The target was the Fe-S metabolism associated domain protein from Micavibrio aeruginosavorus.

Target sequence: MSETTLDDLIGSFSLFDDWEDKYRYIIDLGRRVPVMDPALKVDEHFVKGCTSKVWMIAGWRDGRFHFEADSDAQIIRGLIYILMLAYEGKDRAGVESVDIQQIFSDLELDQHLSPNRRNGFFAMVEKIMALARLGDA

Starting binder, a 90-residue minibinder: SREEILRFIEELEREARELRRRLRRGEGVSPDELQQLIEDLFDLFGLVEDIDPRAMDEFVRFMSRRPSVAEKLRYMLRALRRIRRRLRRA

A model of the two together, with the target as the first chain:
Amino acid sequence: MSETTLDDLIGSFSLFDDWEDKYRYIIDLGRRVPVMDPALKVDEHFVKGCTSKVWMIAGWRDGRFHFEADSDAQIIRGLIYILMLAYEGKDRAGVESVDIQQIFSDLELDQHLSPNRRNGFFAMVEKIMALARLGDA
Amino acid sequence: SREEILRFIEELEREARELRRRLRRGEGVSPDELQQLIEDLFDLFGLVEDIDPRAMDEFVRFMSRRPSVAEKLRYMLRALRRIRRRLRRA
């Protein structure tokens, strides 16, 4: 967390020889995602468009974006961790400036993930951005 | 839960057997279907790490030898059978 950045992650990915090693690494990253309180795993928090179950809640505090997410799929928990590095704790300008397509490409996810997992990733991104547009009204 | 994991294993076995059947008939195997199955197997290995802690590492090493599709499907079915047996003994 304090020593892991997206740039560090992208650098680490480039050192693996095979996609299967990279995939294992993503699953290992998912172990860092906190388990969401089961009481929050309700239909209202589902991320639509995922074949796996994914829950997400988010909001703004002191001008900083915070979200929690969880999934029953280990690879999706790893993708959640990547999204946390990209979005967690950012101010509004920071959230709006994230180039998620470039991050996805830099991690070679566009080349190797199945369509289902790729669609799930971008469904989570859409949910993040929708929740971020709900400001401090 | 144990029951959810056993159902997941059964689903993966059905999918792997179907792909193996297509391969044996010369019908080809969709790269997307095979990749989805591989991804689901990784998810299973993560879920059952307590009962088969070497399964993921062994699969990664196996895949690094660039096995054929037939060898991949055979490996997956053997791994699924092993995990199912361990779950039922636990």

Every structure described here, and every effect on binding, came out of a computer model and not from a laboratory measurement.

Trial 1 was Glu39Gln + Leu47Ile + Glu49Ser, all on the binder's second helix. Glu39 touched the target's Tyr23, hydrogen-bonded to Ser114 and its backbone, and formed a salt bridge with Arg117. Leu47 lay against the target's Gln74, and Glu49 paired with Arg31. Together the changes were predicted to be strongly deleterious: the model could no longer place the binder with confidence. Losing Glu49's charge opposite Arg31 may have contributed, but the three effects can't be separated. The starting design remained the best.

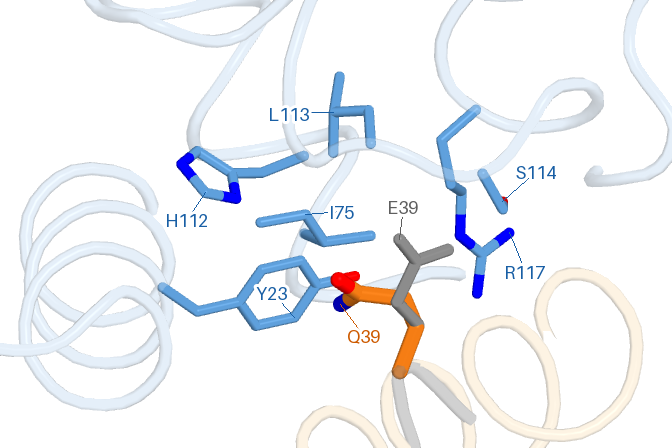
Glu39Gln laid onto the earlier design's pose, with the old side chain gray, the new one orange, and the target's Tyr23, Ser114 and Arg117 among the residues in blue. The close-ups each come from a single predicted structure, whose polar contacts are dashed; a bond that most other predictions lack is treated as absent in the text.

Trial 2 moved to the third helix with Ser64Thr. Ser64 made only glancing contact with the target's Asp18. The change was predicted to be neutral, and it was not carried forward. Thr64 did rest against Asp18, but it has no charge to offer that acid, which may be why the extra contact counted for little.

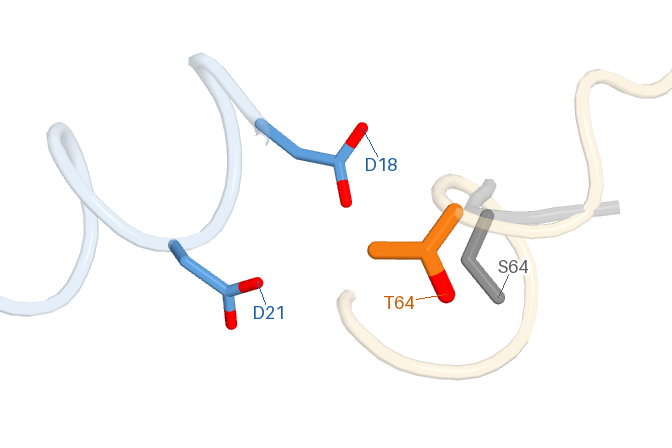
Ser64Thr beside the target's Asp18 and Asp21.

Trial 3 returned to position 39 with Glu39Pro by itself. The residue being replaced was the one that reached the target's Tyr23, Ser114 and Arg117. This single change was predicted to be strongly deleterious, with no reliable placement left to inspect. Proline tends to disrupt a helix and also lacks glutamate's charge, so either loss could be to blame. The best design so far stood.

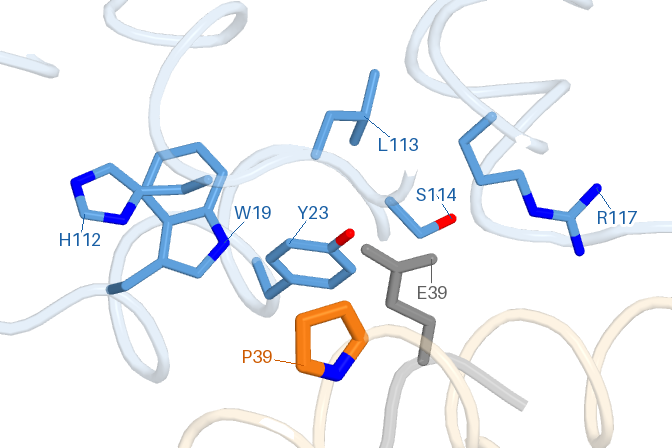
Glu39Pro near the target's Tyr23, Ser114 and Arg117.

Trial 4 was Gly46Ala, on the second helix. Gly46 only grazed the target's Arg31 and Gln74. The change was predicted to be beneficial, and Ala46 was carried forward. The new side chain sat against Gln74. Its methyl group probably filled a little space there that glycine had left empty.

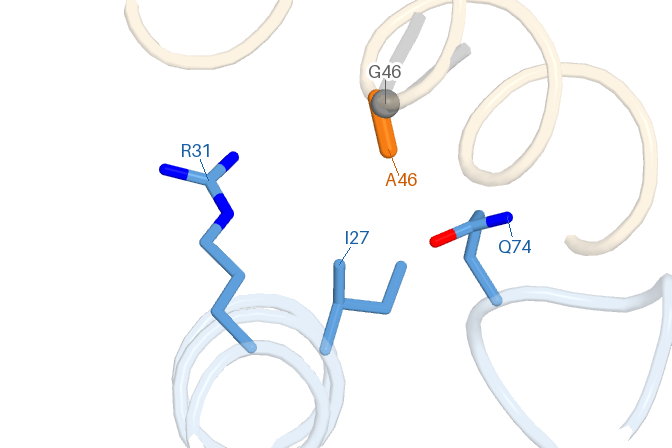
Gly46Ala beside the target's Ile27, Arg31 and Gln74.

Trial 5 was Phe42Ser. Phe42, also on the second helix, lay across the target's Glu20, Tyr23 and Ile27. The variant ranked far lower than the best design so far, and its predicted placement fell apart, so Phe42 stayed. Serine is small and polar, and likely could not replace the broad hydrophobic surface of the ring.

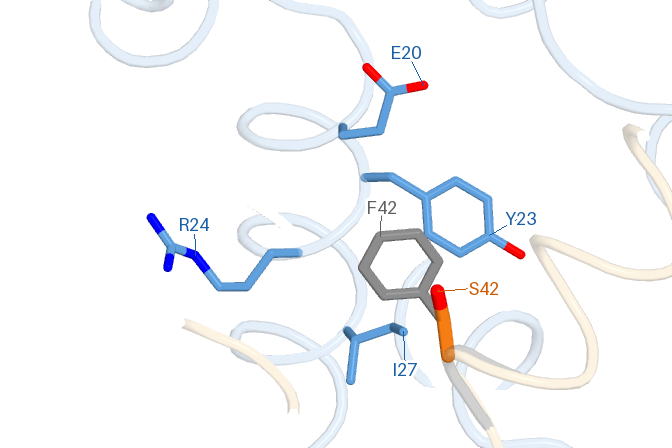
Phe42Ser laid onto the earlier design's pose, with the target's Glu20, Tyr23 and Ile27.

Trial 6 combined Glu39Asp + Phe42Tyr + Asp43Gly. The contacts of Glu39 and Phe42 were as before. Asp43 touched the target's Ala73 and Gln74, hydrogen-bonded to the backbone of Gln74 and Ile75, and formed a salt bridge with Arg117. The set was predicted to be strongly deleterious, again with no dependable placement, and was dropped. Glycine has no side chain to make Asp43's contacts, a plausible cause, though the trial could not isolate it.

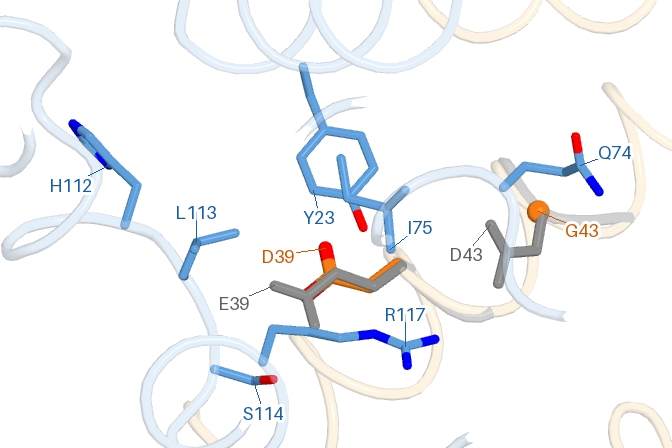
Glu39Asp and Asp43Gly laid onto the earlier design's pose, with the target's Gln74, Ser114 and Arg117 among the residues shown.

Trial 7 was Gln35Arg + Asp40Leu + Asp43Phe. Gln35 rested on the target's Ser114, Asp40 paired with Arg117, and Asp43 held the contacts just described. This combination also ranked far lower, without a trustworthy placement, and the best design so far was kept. Two acids near the target's Arg117 had been lost at once, which may have been costly.

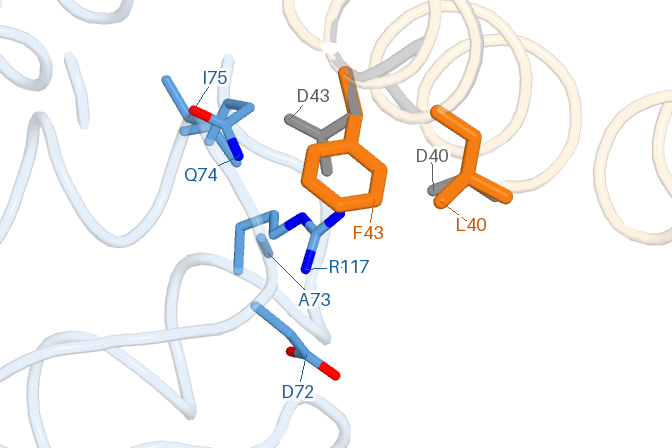
Asp40Leu and Asp43Phe laid onto the earlier design's pose, near the target's Gln74, Ile75 and Arg117.

Trial 8 was Gln35Tyr + Asp43Leu + Asp57Tyr. Gln35 and Asp43 had their usual partners, Ser114 for the first and the Ala73 to Ile75 stretch plus Arg117 for the second. Asp57, on the third helix, formed a salt bridge with the target's Arg24. The prediction was strongly deleterious, and nothing was carried forward. Removing two acids that faced arginines is a likely contributor, but no change was tested alone.

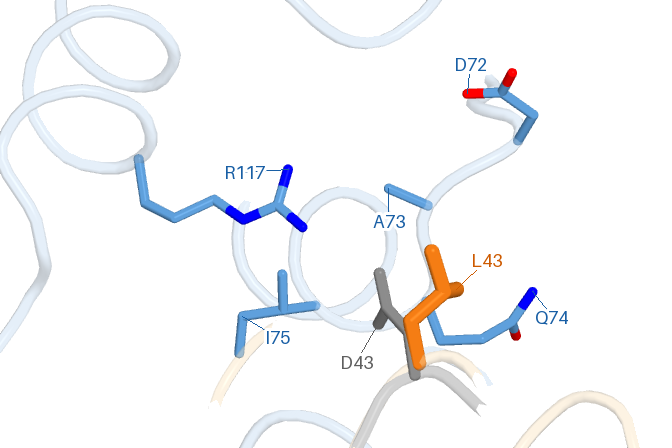
Asp43Leu laid onto the earlier design's pose, near the target's Gln74, Ile75 and Arg117.

Trial 9 was Asp40Ser + Met56Ser. Asp40 paired with the target's Arg117, while Met56, on the third helix, lay against Arg24 and Ile27. The pair was predicted to be strongly deleterious, and the model found no convincing placement. Serine offers neither aspartate's charge nor methionine's bulk, so either loss might explain it. The best design so far was unchanged.

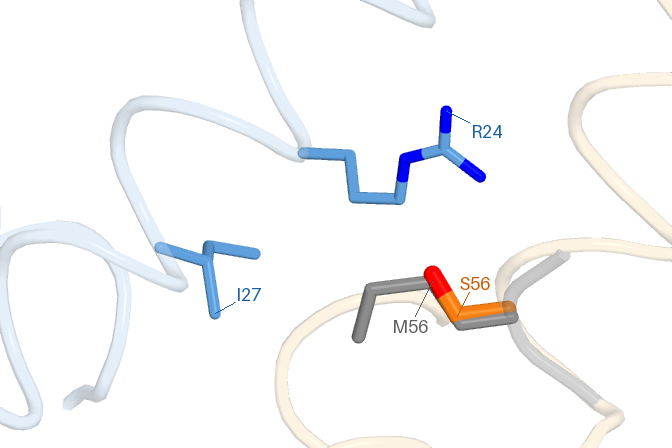
Met56Ser laid onto the earlier design's pose, beside the target's Arg24 and Ile27.

Trial 10 tested Phe42Lys alone. Phe42 still covered the target's Glu20, Tyr23 and Ile27. One might have hoped that lysine would pair with Glu20, yet the change was predicted to be strongly deleterious, and confidence in the placement was lost. Phe42 was retained. A charged, flexible chain seems a poor substitute for an aromatic ring beside Tyr23 and Ile27.

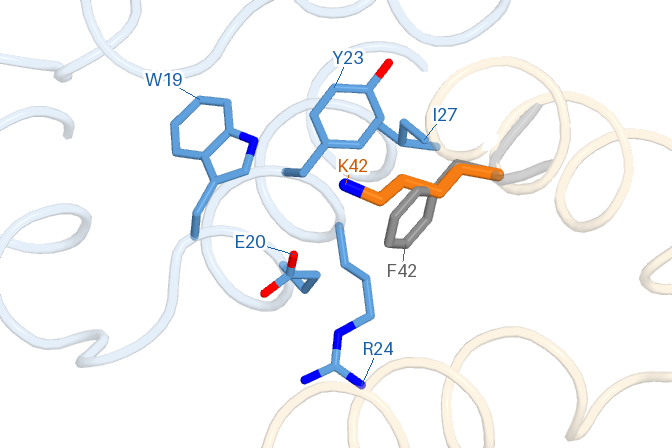
Phe42Lys laid onto the earlier design's pose, with the target's Glu20, Tyr23 and Ile27 among the residues shown.

Trial 11 was Glu49Gln + Met56Arg. Glu49 paired with the target's Arg31, and Met56 rested on Arg24 and Ile27. The two changes together ranked far lower, again with no firm placement, and were left behind. Glutamine gave up the charge facing Arg31, and arginine brought a positive charge close to Arg24. Both probably hurt, in proportions the trial can't reveal.

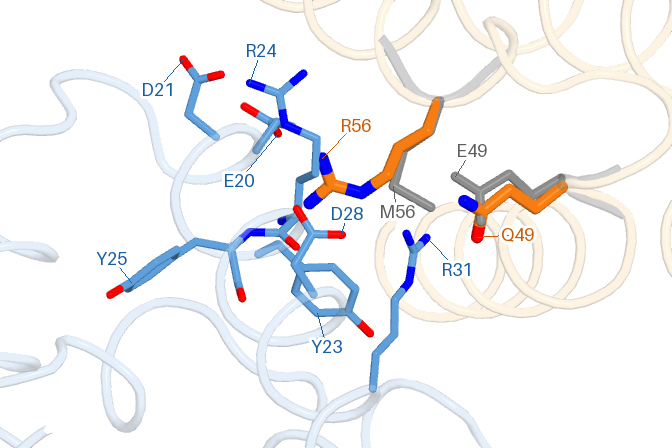
Met56Arg and Glu49Gln laid onto the earlier design's pose, with the target's Arg24 and Arg31 among the residues shown.

Trial 12 was Asp32Gln, toward the start of the second helix. Asp32 lay against the target's Pro115. The change was predicted to be deleterious, though not as severely as many before it, and Asp32 stayed. Gln32 kept no steady contact with the target. That fits the lower ranking, but the contacts don't explain why the longer side chain failed to settle on Pro115.

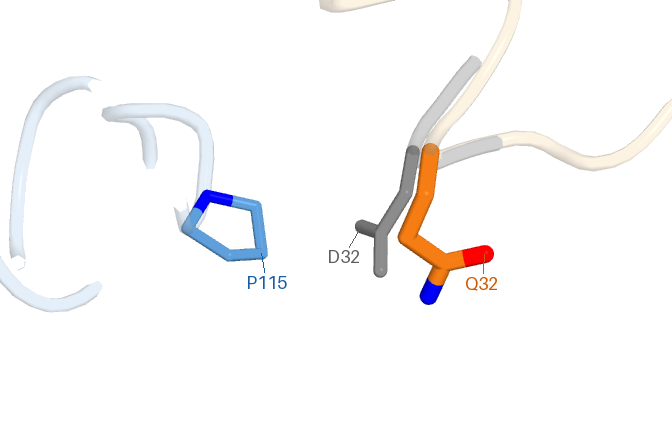
Asp32Gln beside the target's Pro115.

Trial 13 isolated Phe42Tyr. Phe42 touched the target's Glu20, Tyr23 and Ile27. This time the prediction was neutral, and the change was not adopted. Tyr42 kept Tyr23 and Ile27 but lost Glu20, while the binder's Ser64 gained a hydrogen bond to Asp18. Keeping an aromatic ring probably preserved most of what this position supplied.

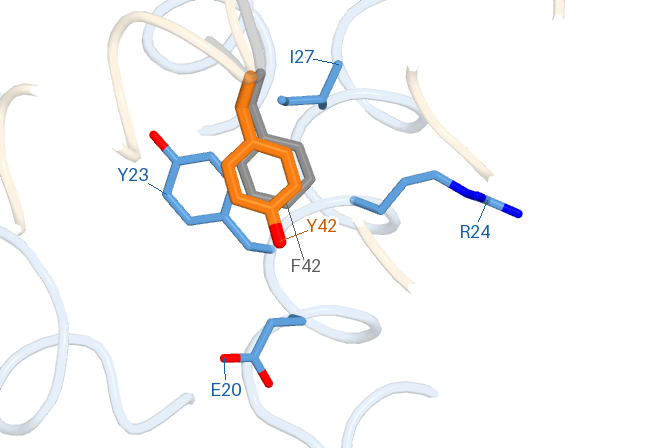
Phe42Tyr near the target's Glu20, Tyr23, Arg24 and Ile27.

Trial 14 was Gln36Glu, on the second helix. Gln36 hydrogen-bonded to the target's Ser114 and Asn116. The change was predicted to be beneficial, and Glu36 joined the best design. It kept the bond to Asn116 and rested against it, but lost the one to Ser114; nearby, the binder's Glu39 gained contact with Arg117. Added negative charge near Arg117 may have helped, though the contacts alone don't settle it.

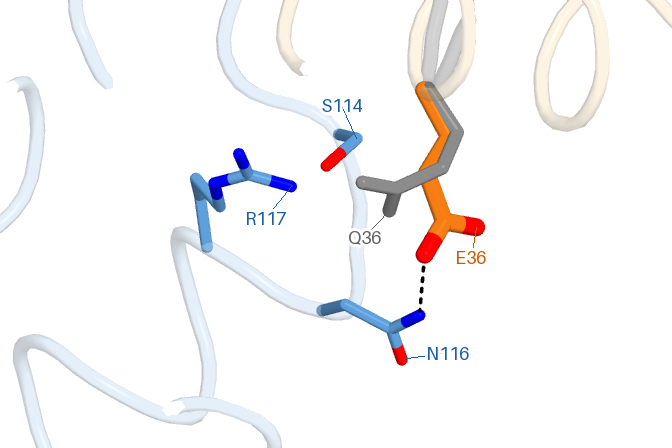
Gln36Glu near the target's Ser114, Asn116 and Arg117.

Trial 15 was Phe42Tyr + Phe62Tyr + Ser64Lys. Phe42 had its familiar contacts, Phe62 had no steady contact with the target, and Ser64 barely met Asp18. The trio was predicted to be beneficial, and all three were carried forward. Tyr42 again kept Tyr23 and Ile27, and Tyr62 still touched nothing on the target. Lys64 formed salt bridges with Asp18 and Asp21, and the binder's Arg66 gained one with Glu20. Lysine's positive charge suits this acidic patch and may account for much of the gain, but it was not tested alone.

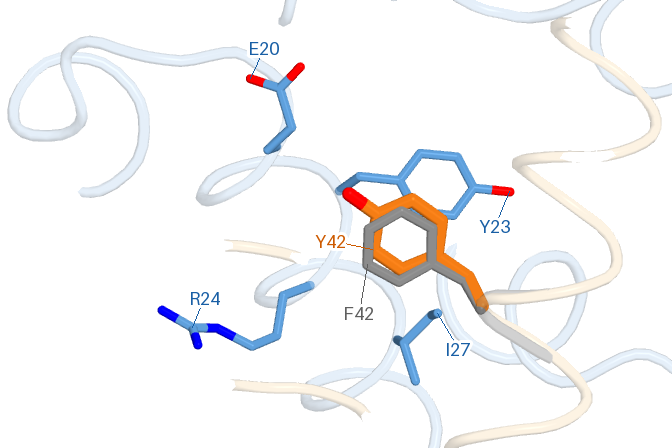
Phe42Tyr near the target's Glu20, Tyr23, Arg24 and Ile27.

Trial 16 was Gln35Leu + Glu39Gln. Gln35 rested on the target's Ser114; Glu39 touched Tyr23, Ser114 and Arg117 and hydrogen-bonded to Ser114. The pair ranked higher than the best design so far, and both were kept. Leu35 still sat on Ser114. Gln39 hydrogen-bonded to Tyr23, Ser114 and the backbone of His112, and its own backbone bonded to Arg117. Glu36 gained contacts with Ser114, while Lys64 lost its salt bridge with Asp18. A neutral amide, able both to donate and to accept hydrogen bonds, may suit this site, though the credit is shared with Leu35.

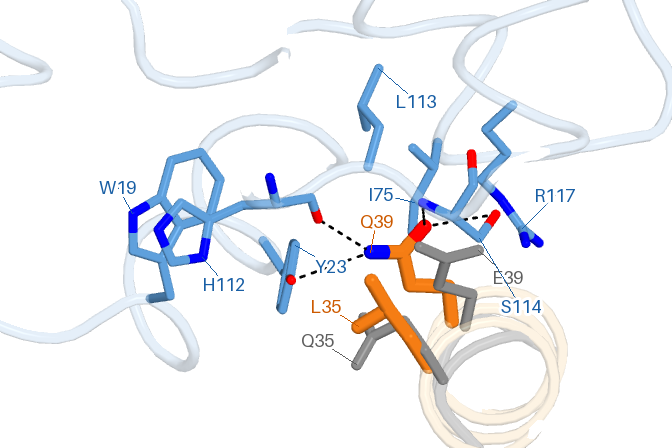
Glu39Gln and Gln35Leu, with the target's Tyr23, His112, Ser114 and Arg117 among the residues shown.

Trial 17 was Arg61Ser, on the third helix. Arg61 had no steady contact with the target. The change was predicted to be neutral and was not adopted. Ser61 touched nothing on the target either, which fits the flat result.

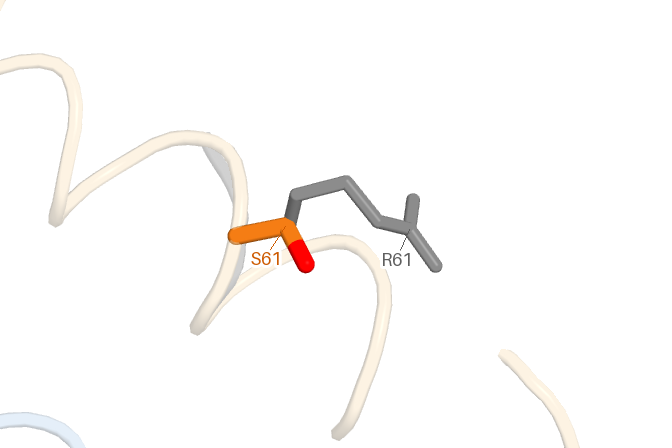
Arg61Ser, with no target residue close enough to be drawn.

Trial 18 was Ala46Ile + Glu49Val + Met63Ile. Ala46 touched the target's Ile27 and Gln74, Glu49 paired with Arg31, and Met63, on the third helix, rested on Glu20. The set was predicted to be strongly deleterious and was rejected. Ile46 kept Ile27 but lost Gln74, and neither Val49 nor Ile63 held a steady contact. Tyr42 also lost a hydrogen bond to the backbone of Glu20. Valine cannot pair with Arg31, a likely part of the damage, but the shares remain unknown.

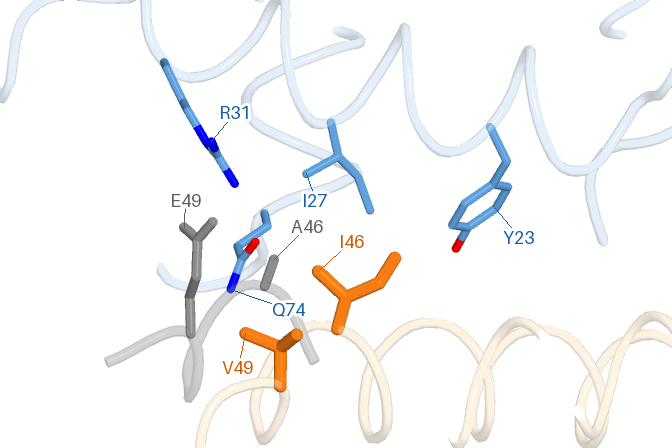
Ala46Ile and Glu49Val near the target's Tyr23, Ile27, Arg31 and Gln74.

Trial 19 was Glu36Leu. By now Glu36 hydrogen-bonded to the target's Ser114 and Asn116 and formed a salt bridge with Arg117. This single change was predicted to be strongly deleterious, and Glu36 stayed. Leu36 only brushed Ser114 and Asn116, and Gln39 lost its contacts with Ile75 and Arg117. Leucine can offer neither charge nor hydrogen bonds to these polar partners, the probable reason.

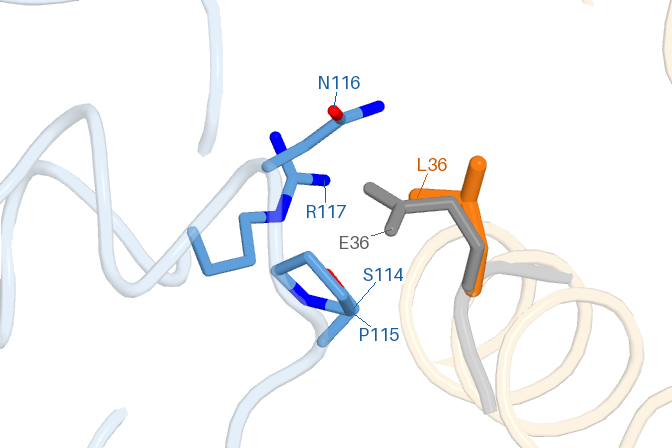
Glu36Leu near the target's Ser114, Pro115, Asn116 and Arg117.

The best design overall was therefore the one from trial 16, predicted to rank far above the start. It carried Gln35Leu + Gln36Glu + Glu39Gln + Phe42Tyr + Gly46Ala + Phe62Tyr + Ser64Lys.

Final binder: SREEILRFIEELEREARELRRRLRRGEGVSPDELLELIQDLYDLFALVEDIDPRAMDEFVRYMKRRPSVAEKLRYMLRALRRIRRRLRRA

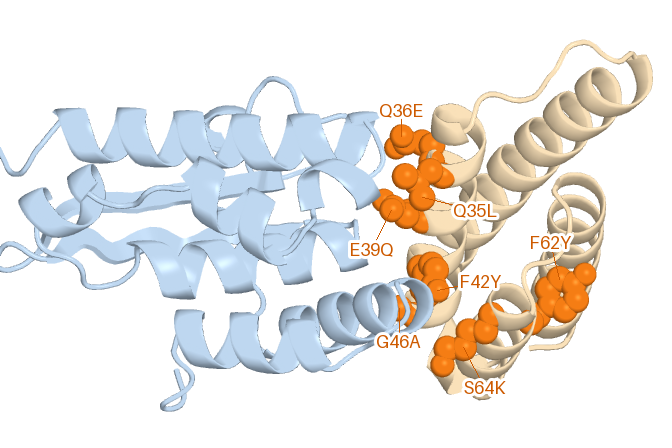
The whole final complex, target pale blue and binder pale orange, with the side chains that differ from the start as orange spheres.

What does this target want from a binder? The clearest answer was at position 42, where the predictions favor an aromatic ring against Tyr23 and Ile27: phenylalanine and tyrosine ranked alike, while serine and lysine each failed alone. At position 36 they favor glutamate, which can meet Ser114, Asn116 and Arg117; glutamine was workable, leucine was not. Position 39 favors a side chain that can hydrogen-bond around Ser114. Glutamine did well there alongside Leu35, though it also appeared in a failed combination, and proline is one to avoid.

Acids look valuable opposite the target's arginines: Asp40 and Asp43 near Arg117, Glu49 at Arg31, and Asp57 at Arg24. Every replacement there ranked far lower, but always in company, so that lesson is strong only as a pattern. Asp32 is worth keeping near Pro115, on the evidence of one single change. Met56 also seems worth keeping, with the same doubt about combined changes.

Small is favored at position 46, where alanine improved on glycine and isoleucine appeared only in a failed set. Around Asp18, Glu20 and Asp21, the predictions favor positive charge, as with Lys64, whose benefit was never isolated. Position 61, which faces no part of the target, appears free to vary.